The target is a carrier domain-containing protein from a Rhodothermaceae bacterium.

Target sequence: MATTEQRFQSLLEQHLGISDPDAINSSASDLGINSVDAVSFLKEVCNEFNVNITPEDAVNLGSMRAVVDHIEAGG

Starting binder: SNSEADERLVATVVAVLLPFIPQDPDNAEENARQLIKLLRPDDDEDEEEEERLLKRVLKRLKPEIEKAKKEKKKKKQ

Folding the sequences together gives this model.
Amino acid sequence: MATTEQRFQSLLEQHLGISDPDAINSSASDLGINSVDAVSFLKEVCNEFNVNITPEDAVNLGSMRAVVDHIEAGG
Amino acid sequence: SNSEADERLVATVVAVLLPFIPQDPDNAEENARQLIKLLRPDDDEDEEEEERLLKRVLKRLKPEIEKAKKEKKKKKQ
């Protein structure tokens, strides 16, 4: 049974080509992901987990780990 | 109303772009244009409306863009 984190890491690899397991602890800008690609990836995350996270919410959360924690709390 | 939805979109694009401007101020206009297209409803393809929204986004980002360009010049010294 895949965890939320494992599923999120699969999306990172699939959509952004990022396979470093520690990448989840960084922000999109720290990883060199541009703003447009970061928003596009967020849309894929929302589709996968059936959640509604605005781009502004993701900015305020500050890391992809915080986004995963938000998803686990029920969005 | 349309004006509330427009303001929410403009504010979102500004908030998303602000962290990226210090590193890449020269691409702010293109990035803003692409984000507006990405975040608008798919079945609303009014180019004139997109340009109006872009001008509003860029007006709000202009002080930060200018600040970032000045900081790049200072580091050159």

Every structure and every verdict on binding here comes from computation, not from experiment.

The first variant makes two replacements in the binder's second helix, Q34W and L38H. Gln34 rests on target Val36, while Leu38 lies against target Val39 and Lys43 and hydrogen-bonds to that lysine through its backbone. With this pair, predicted binding suffers badly, and the starting design stays. No reliable bound arrangement emerges. A bulky indole may crowd the target's valines, or a polar histidine may suit them poorly.

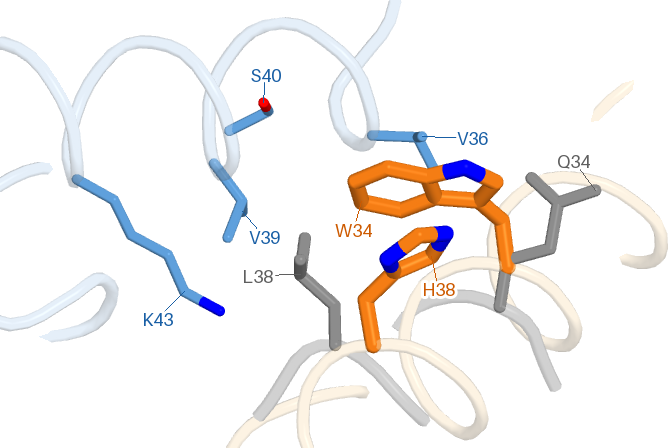
Q34W and L38H near target Val36, Val39 and Lys43, with old side chains gray, new ones orange and target residues blue. Each close-up shows one of several predicted models, with close polar atoms joined by dashes; the text follows the consensus of the predictions, so the two can differ.

Next come P19F and F20Y in the first helix. Pro19 grazes target Val59, and Phe20 sits against target Ser29, Asn34 and Ser35. The sequence containing both is predicted to bind about as tightly as before, and is not kept. Phe19 reaches target Ser29 and Val59, and Tyr20 keeps the old ring's partners. There seems to be room for the extra atoms, but little net reward.

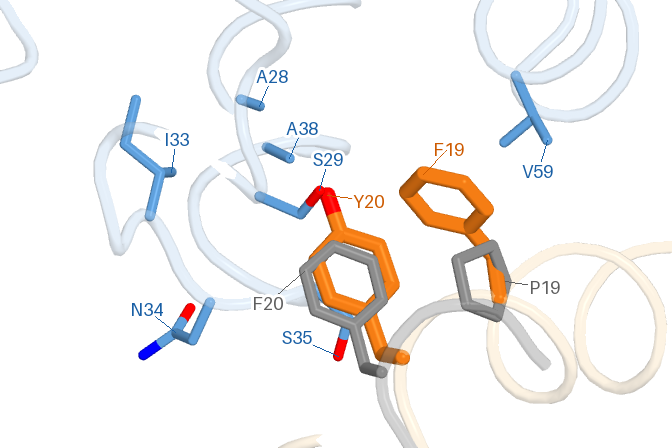
P19F and F20Y beside target Ser29, Asn34, Ser35 and Val59.

Now consider L17Q and P22K, also in the first helix. Leu17 only brushes target Ser35, and Pro22 has no lasting target contact. These replacements improve predicted affinity, giving a new best design so far. Gln17 hydrogen-bonds to target Ser35, while Lys22 finds no steady partner in this model. An amide can engage a serine hydroxyl as leucine cannot, which may help, though removing a proline could also matter.

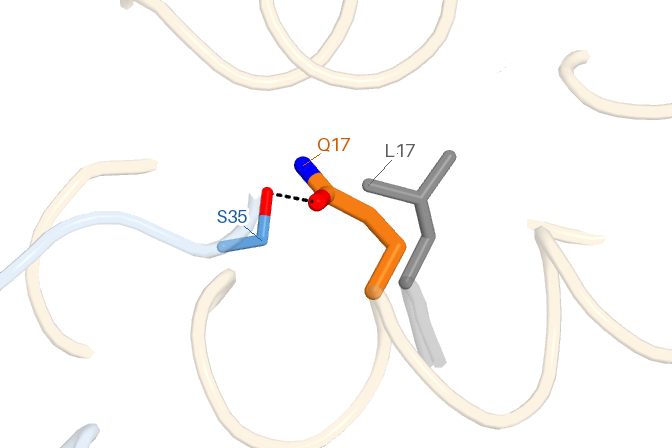
L17Q next to target Ser35.

To that design, the next variant adds V16K, Q23S and L38V. Val16 touches target Pro55, Gln23 hydrogen-bonds to the backbone of target Ser29, and Leu38 covers target Val39 and Lys43. Here modelled binding suffers severely, with no dependable placement of the binder, and all three are dropped. A charge beside a nonpolar proline ring could be responsible, as could the shorter reach at positions 23 and 38.

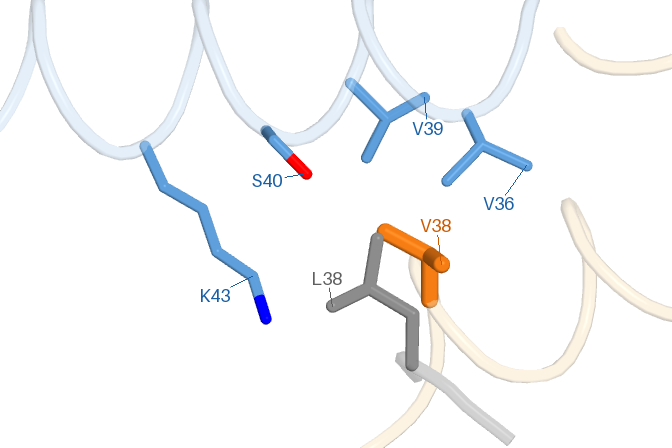
L38V facing target Val36, Val39, Ser40 and Lys43.

Another variant pairs L38V with L39W in the second helix. Leu38 leans on target Val39 and Lys43, and Leu39 lightly touches target Val39 and Pro55. The sequence containing this pair is predicted to bind far more loosely and is set aside. Again the complex is too uncertain to read. Valine favors helices less than leucine does, making the shared L38V a suspect, but tryptophan may simply be too large for position 39.

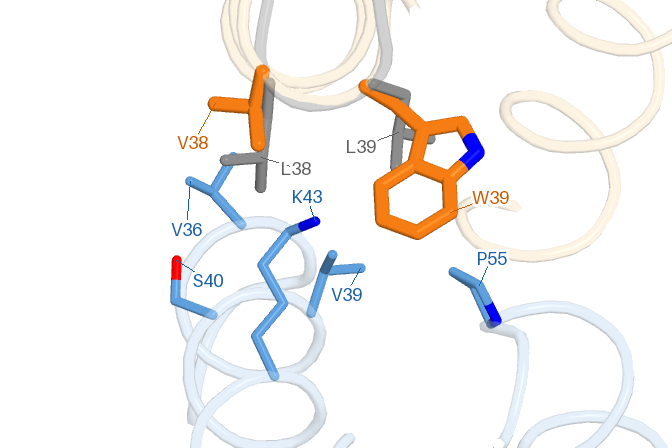
L38V and L39W laid onto the earlier design's pose, near target Val39, Lys43 and Pro55.

Back in the first helix, take P19N and Q23L. The backbone of Pro19 hydrogen-bonds to target Ser29, and Gln23 touches that serine and bonds to its backbone. The pair leaves computed affinity about as it is, and is not adopted. Asn19 keeps the backbone bond and meets target Val59. Leu23 loses its hydrogen bond but lies against target Ser29 and Gly32, so added packing may offset the loss.

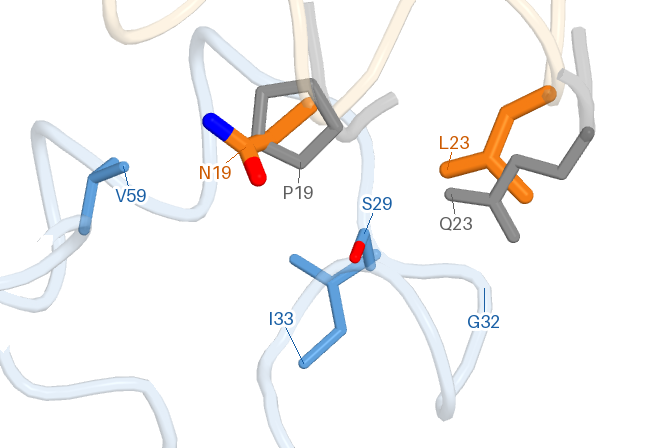
P19N and Q23L with target Ser29, Gly32, Ile33 and Val59.

T12K and Q23N alter two well-separated parts of the same helix. Thr12 rests against target Glu56, and Gln23 bonds to the backbone of target Ser29. With these two, predicted binding improves, and both are carried forward. Lys12 forms a salt bridge with target Glu56, while Asn23 hydrogen-bonds to the target backbone at both Ser29 and Ile33 and nestles against Gly32 and Ile33. Charge pairing and the fit of a shorter amide are both plausible causes, even as binder Leu38 loses some packing.

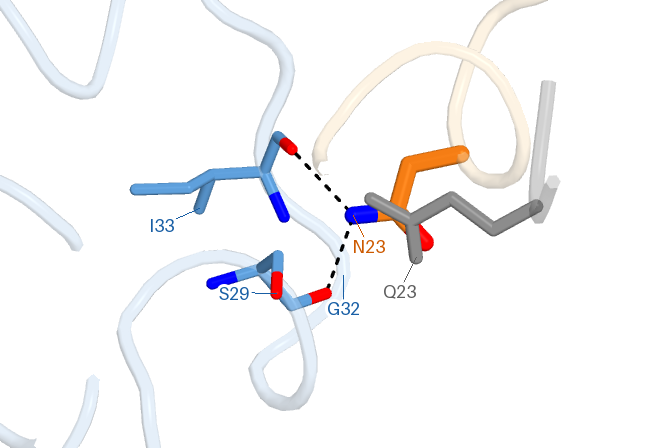
Q23N beside target Ser29, Gly32 and Ile33.

The next variant carries Q17I and L38N. Gln17 now rests on target Ser35 without a hydrogen bond, and Leu38 just skims target Val36, Val39 and Lys43. The sequence containing them is expected to bind more loosely, so neither stays. Ile17 still meets target Ser35, Asn38 makes only faint contact, and binder Lys22 stops leaning on target Ser29. Asparagine may be a poor neighbor for valines, but these small shifts do not settle the cause.

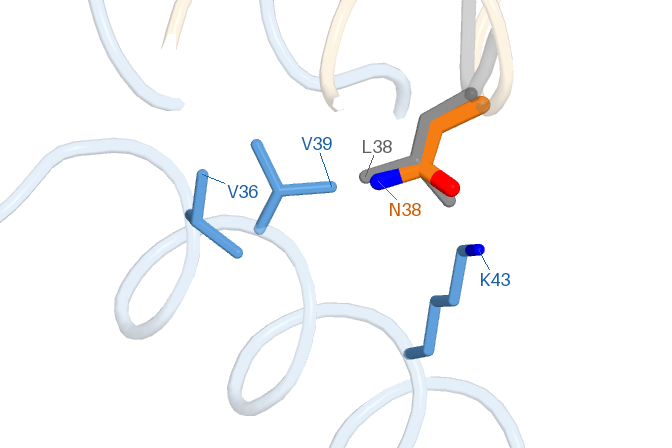
L38N near target Val36, Val39 and Lys43.

K12T and N23Q restore two starting residues, alongside E49V in the third helix. Lys12 pairs with target Glu56, Asn23 bonds to the target backbone at Ser29 and Ile33, and Glu49 has no stable target contact. The trio weakens predicted affinity and is discarded. Thr12 hardly reaches target Glu56, while Gln23 keeps both backbone bonds but no longer presses on target Ile33. The lost salt bridge is a reasonable explanation, though it is not tested alone.

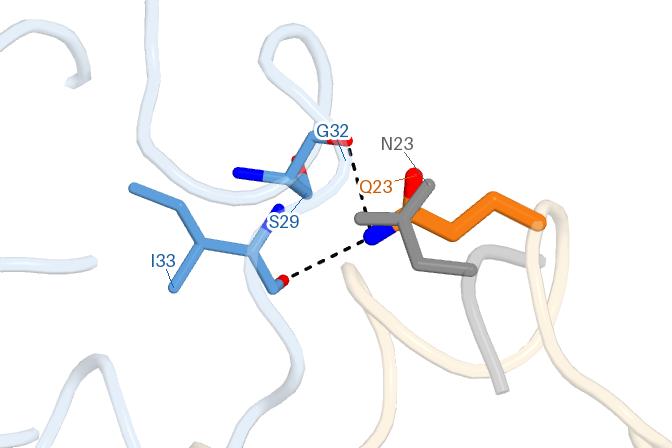
N23Q with target Ser29, Gly32 and Ile33.

K22R and D24E each preserve a charge. Lys22 touches target Ser29 and forms a salt bridge with target Asp30, and Asp24, in the following loop, hydrogen-bonds to target Asn34. In this case modelled binding is essentially unaffected, and the best design so far stands. Arg22 keeps the bridge and adds hydrogen bonds to target Ser29, while Glu24 holds the same partner. The extra bonds may do little more than replace bonds to water.

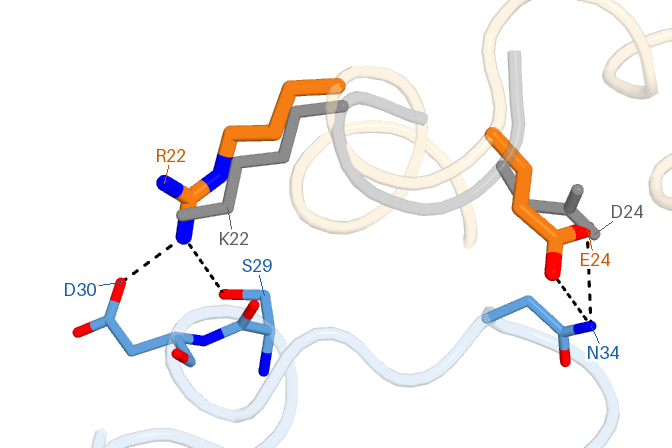
K22R and D24E beside target Ser29, Asp30 and Asn34.

Now take K12I and A15R in the first helix, with E29R in the second. Lys12 has its salt bridge to target Glu56, Ala15 scarcely reaches target Val59, and Glu29 has no steady target partner. The sequence containing all three is predicted to bind more tightly and becomes the best design so far. Ile12 lies against target Glu56, while Arg15 takes over the salt bridge and hydrogen-bonds to target Asn60. Arginine's long reach and multiple donors probably help by serving two partners at once. Arg29 remains without a lasting contact, although its charge reversal could contribute.

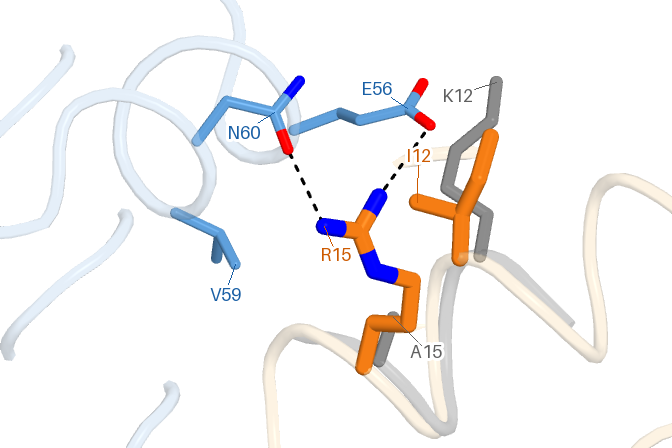
K12I and A15R facing target Glu56, Val59 and Asn60.

R15A, K22A and N23W change three polar residues of the first helix. Arg15 engages target Glu56 and Asn60, Lys22 meets target Ser29 and Asp30, and Asn23 bonds to the target backbone. Together they greatly weaken computed affinity, and none is kept. Both salt bridges vanish, Trp23 covers target Ser29, Gly32 and Ile33 without hydrogen bonds, and binder Asp24 loses its bond to target Asn34. A large ring apparently cannot make up for so much lost polar pairing.

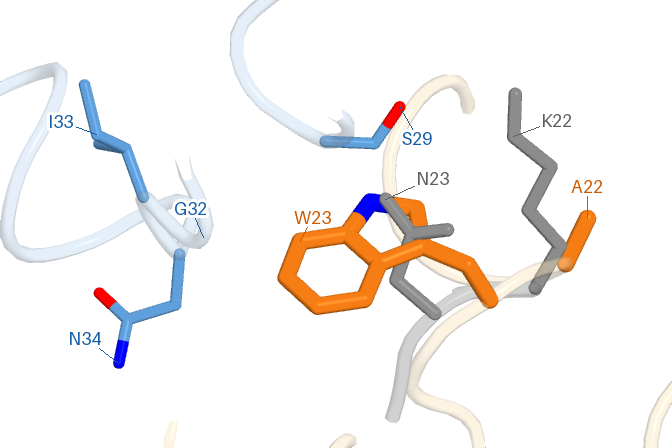
K22A and N23W near target Ser29, Gly32, Ile33 and Asn34, with the old binder laid onto the new pose.

The next pair is Q17M and L38F. Gln17 sits against target Ser35, and Leu38 against target Val39. With these replacements, predicted binding is little changed, and they are not carried forward. Phe38 spans target Val39 and Lys43, while Met17 only grazes target Ser35 and binder Leu35 loses its packing there. Position 38 seems to accept a larger nonpolar side chain, though gains and losses may be cancelling.

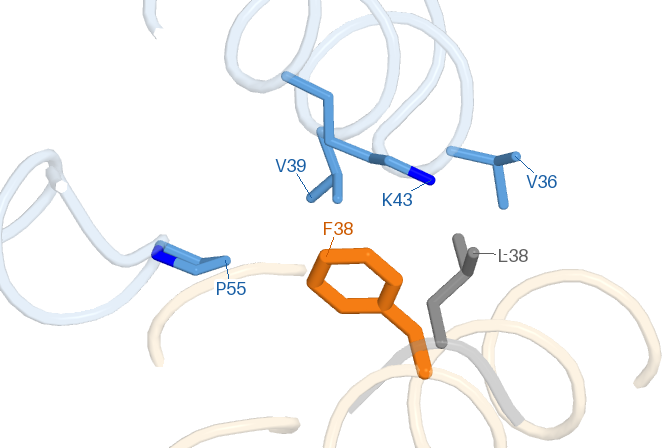
L38F with target Val36, Val39, Lys43 and Pro55.

V16I, N23L and L35Y involve both contacting helices. Val16 rests on target Pro55, Asn23 bonds to the target backbone, and Leu35 fits against target Ser35, Val36 and Val39. The sequence containing them is expected to bind far more loosely, yields no trustworthy complex, and is dropped. Leucine at position 23 is tolerated in an earlier variant, albeit in place of glutamine, so crowding at position 16 or 35 may add to the cost of losing the amide.

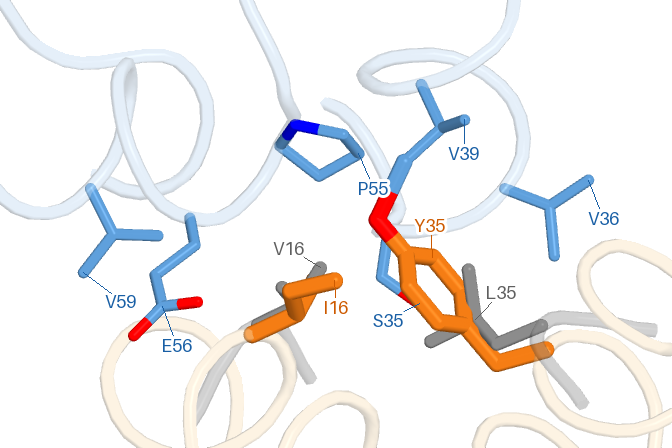
V16I and L35Y near target Ser35, Val36, Val39 and Pro55.

Consider I12T and R15I. Ile12 lies along target Glu56, and Arg15 bonds to both that glutamate and target Asn60. The pair weakens predicted affinity, leaving the best design so far in place. Thr12 and Ile15 make only glancing contact with target Glu56, and Ile15 also brushes target Val59. The likely reason is that the glutamate loses both close packing and its positive partner.

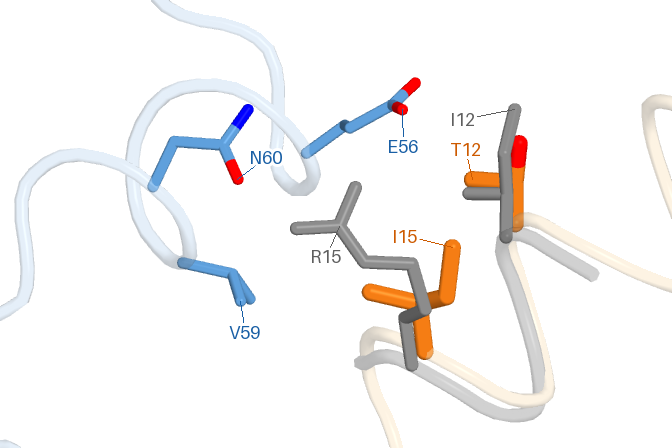
I12T and R15I beside target Glu56, Val59 and Asn60.

F20I and N23V put two branched, nonpolar residues in the first helix. Phe20 is surrounded by target Ala28, Ser29, Ile33, Asn34, Ser35 and Ala38, and Asn23 bonds to the adjacent target backbone. Here computed binding suffers heavily, and neither replacement is kept. There is no credible bound structure to inspect. Isoleucine probably cannot fill the ring's place, and valine's side chain cannot form hydrogen bonds, so either could be responsible.

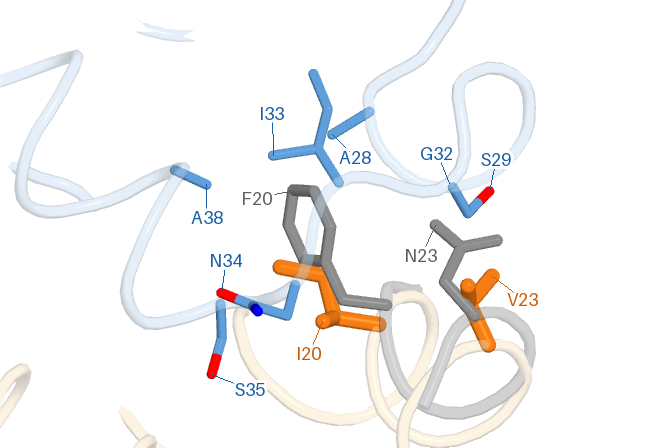
F20I and N23V among target Ala28, Ser29, Gly32, Ile33, Asn34, Ser35 and Ala38.

R15A and Q17L return two positions to their starting residues. Arg15 pairs with target Glu56 and Asn60, and Gln17 touches target Ser35. The sequence containing both is predicted to bind much more loosely and is set aside. Ala15 loses the arginine's bonds, Leu17 hardly meets the serine, and binder Lys22 gives up its salt bridge to target Asp30. That more distant loss suggests that the whole helix sits less well.

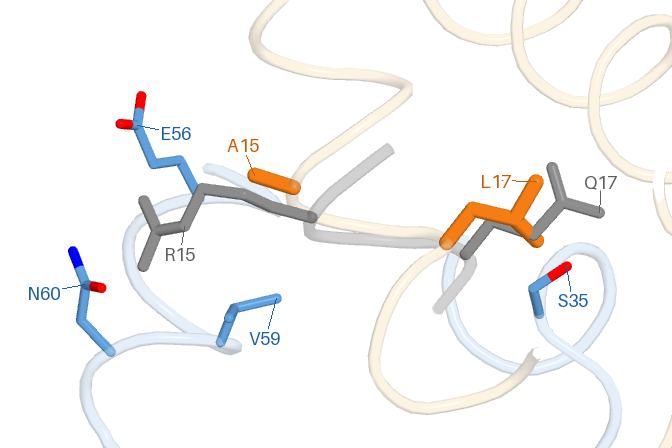
R15A and Q17L with target Ser35, Glu56, Val59 and Asn60.

The best design overall carries T12I, A15R, L17Q, P22K, Q23N and E29R relative to the start. Its predicted binding is far better than the starting design's, and its interface is modelled with confidence.

Final binder: SNSEADERLVAIVVRVQLPFIKNDPDNARENARQLIKLLRPDDDEDEEEEERLLKRVLKRLKPEIEKAKKEKKKKKQ

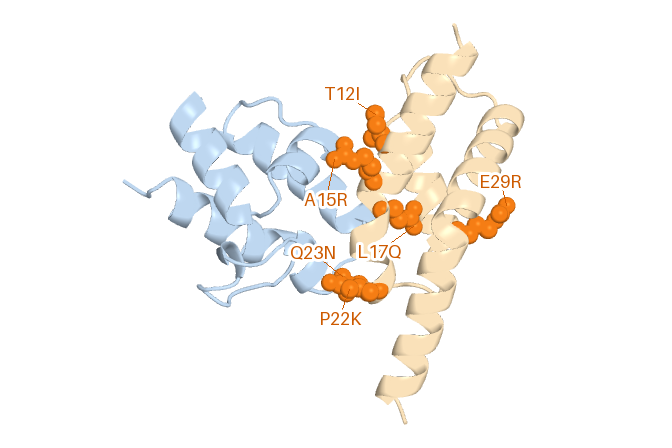
The final complex, with the target pale blue, the binder pale orange and side chains that differ from the start as orange spheres.

For this target, the predictions favor a nonpolar center flanked by polar partners, although every variant combines replacements, so individual roles are inferred. The center calls for an aromatic ring at binder position 20, against the target stretch from Ala28 to Ala38. Around it, Val16 and Leu39 meet target Pro55, Leu35 and Gln34 meet target Val36, and leucine or phenylalanine at position 38 covers target Val39.

On one flank, the models favor a positive charge for target Glu56, best supplied here by Arg15, which also reaches target Asn60, with Ile12 alongside. On the other, they favor lysine or arginine at position 22 for target Asp30, asparagine at 23 for the target backbone at Ser29 and Ile33, and an acidic residue at 24 for target Asn34. Glutamine at 17 suits target Ser35.

The predictions argue against stripping away those polar partners or the ring at position 20. They also disfavor combinations that put a smaller or polar residue at 38, lysine or isoleucine at 16, or a bulky aromatic at 34, 35 or 39.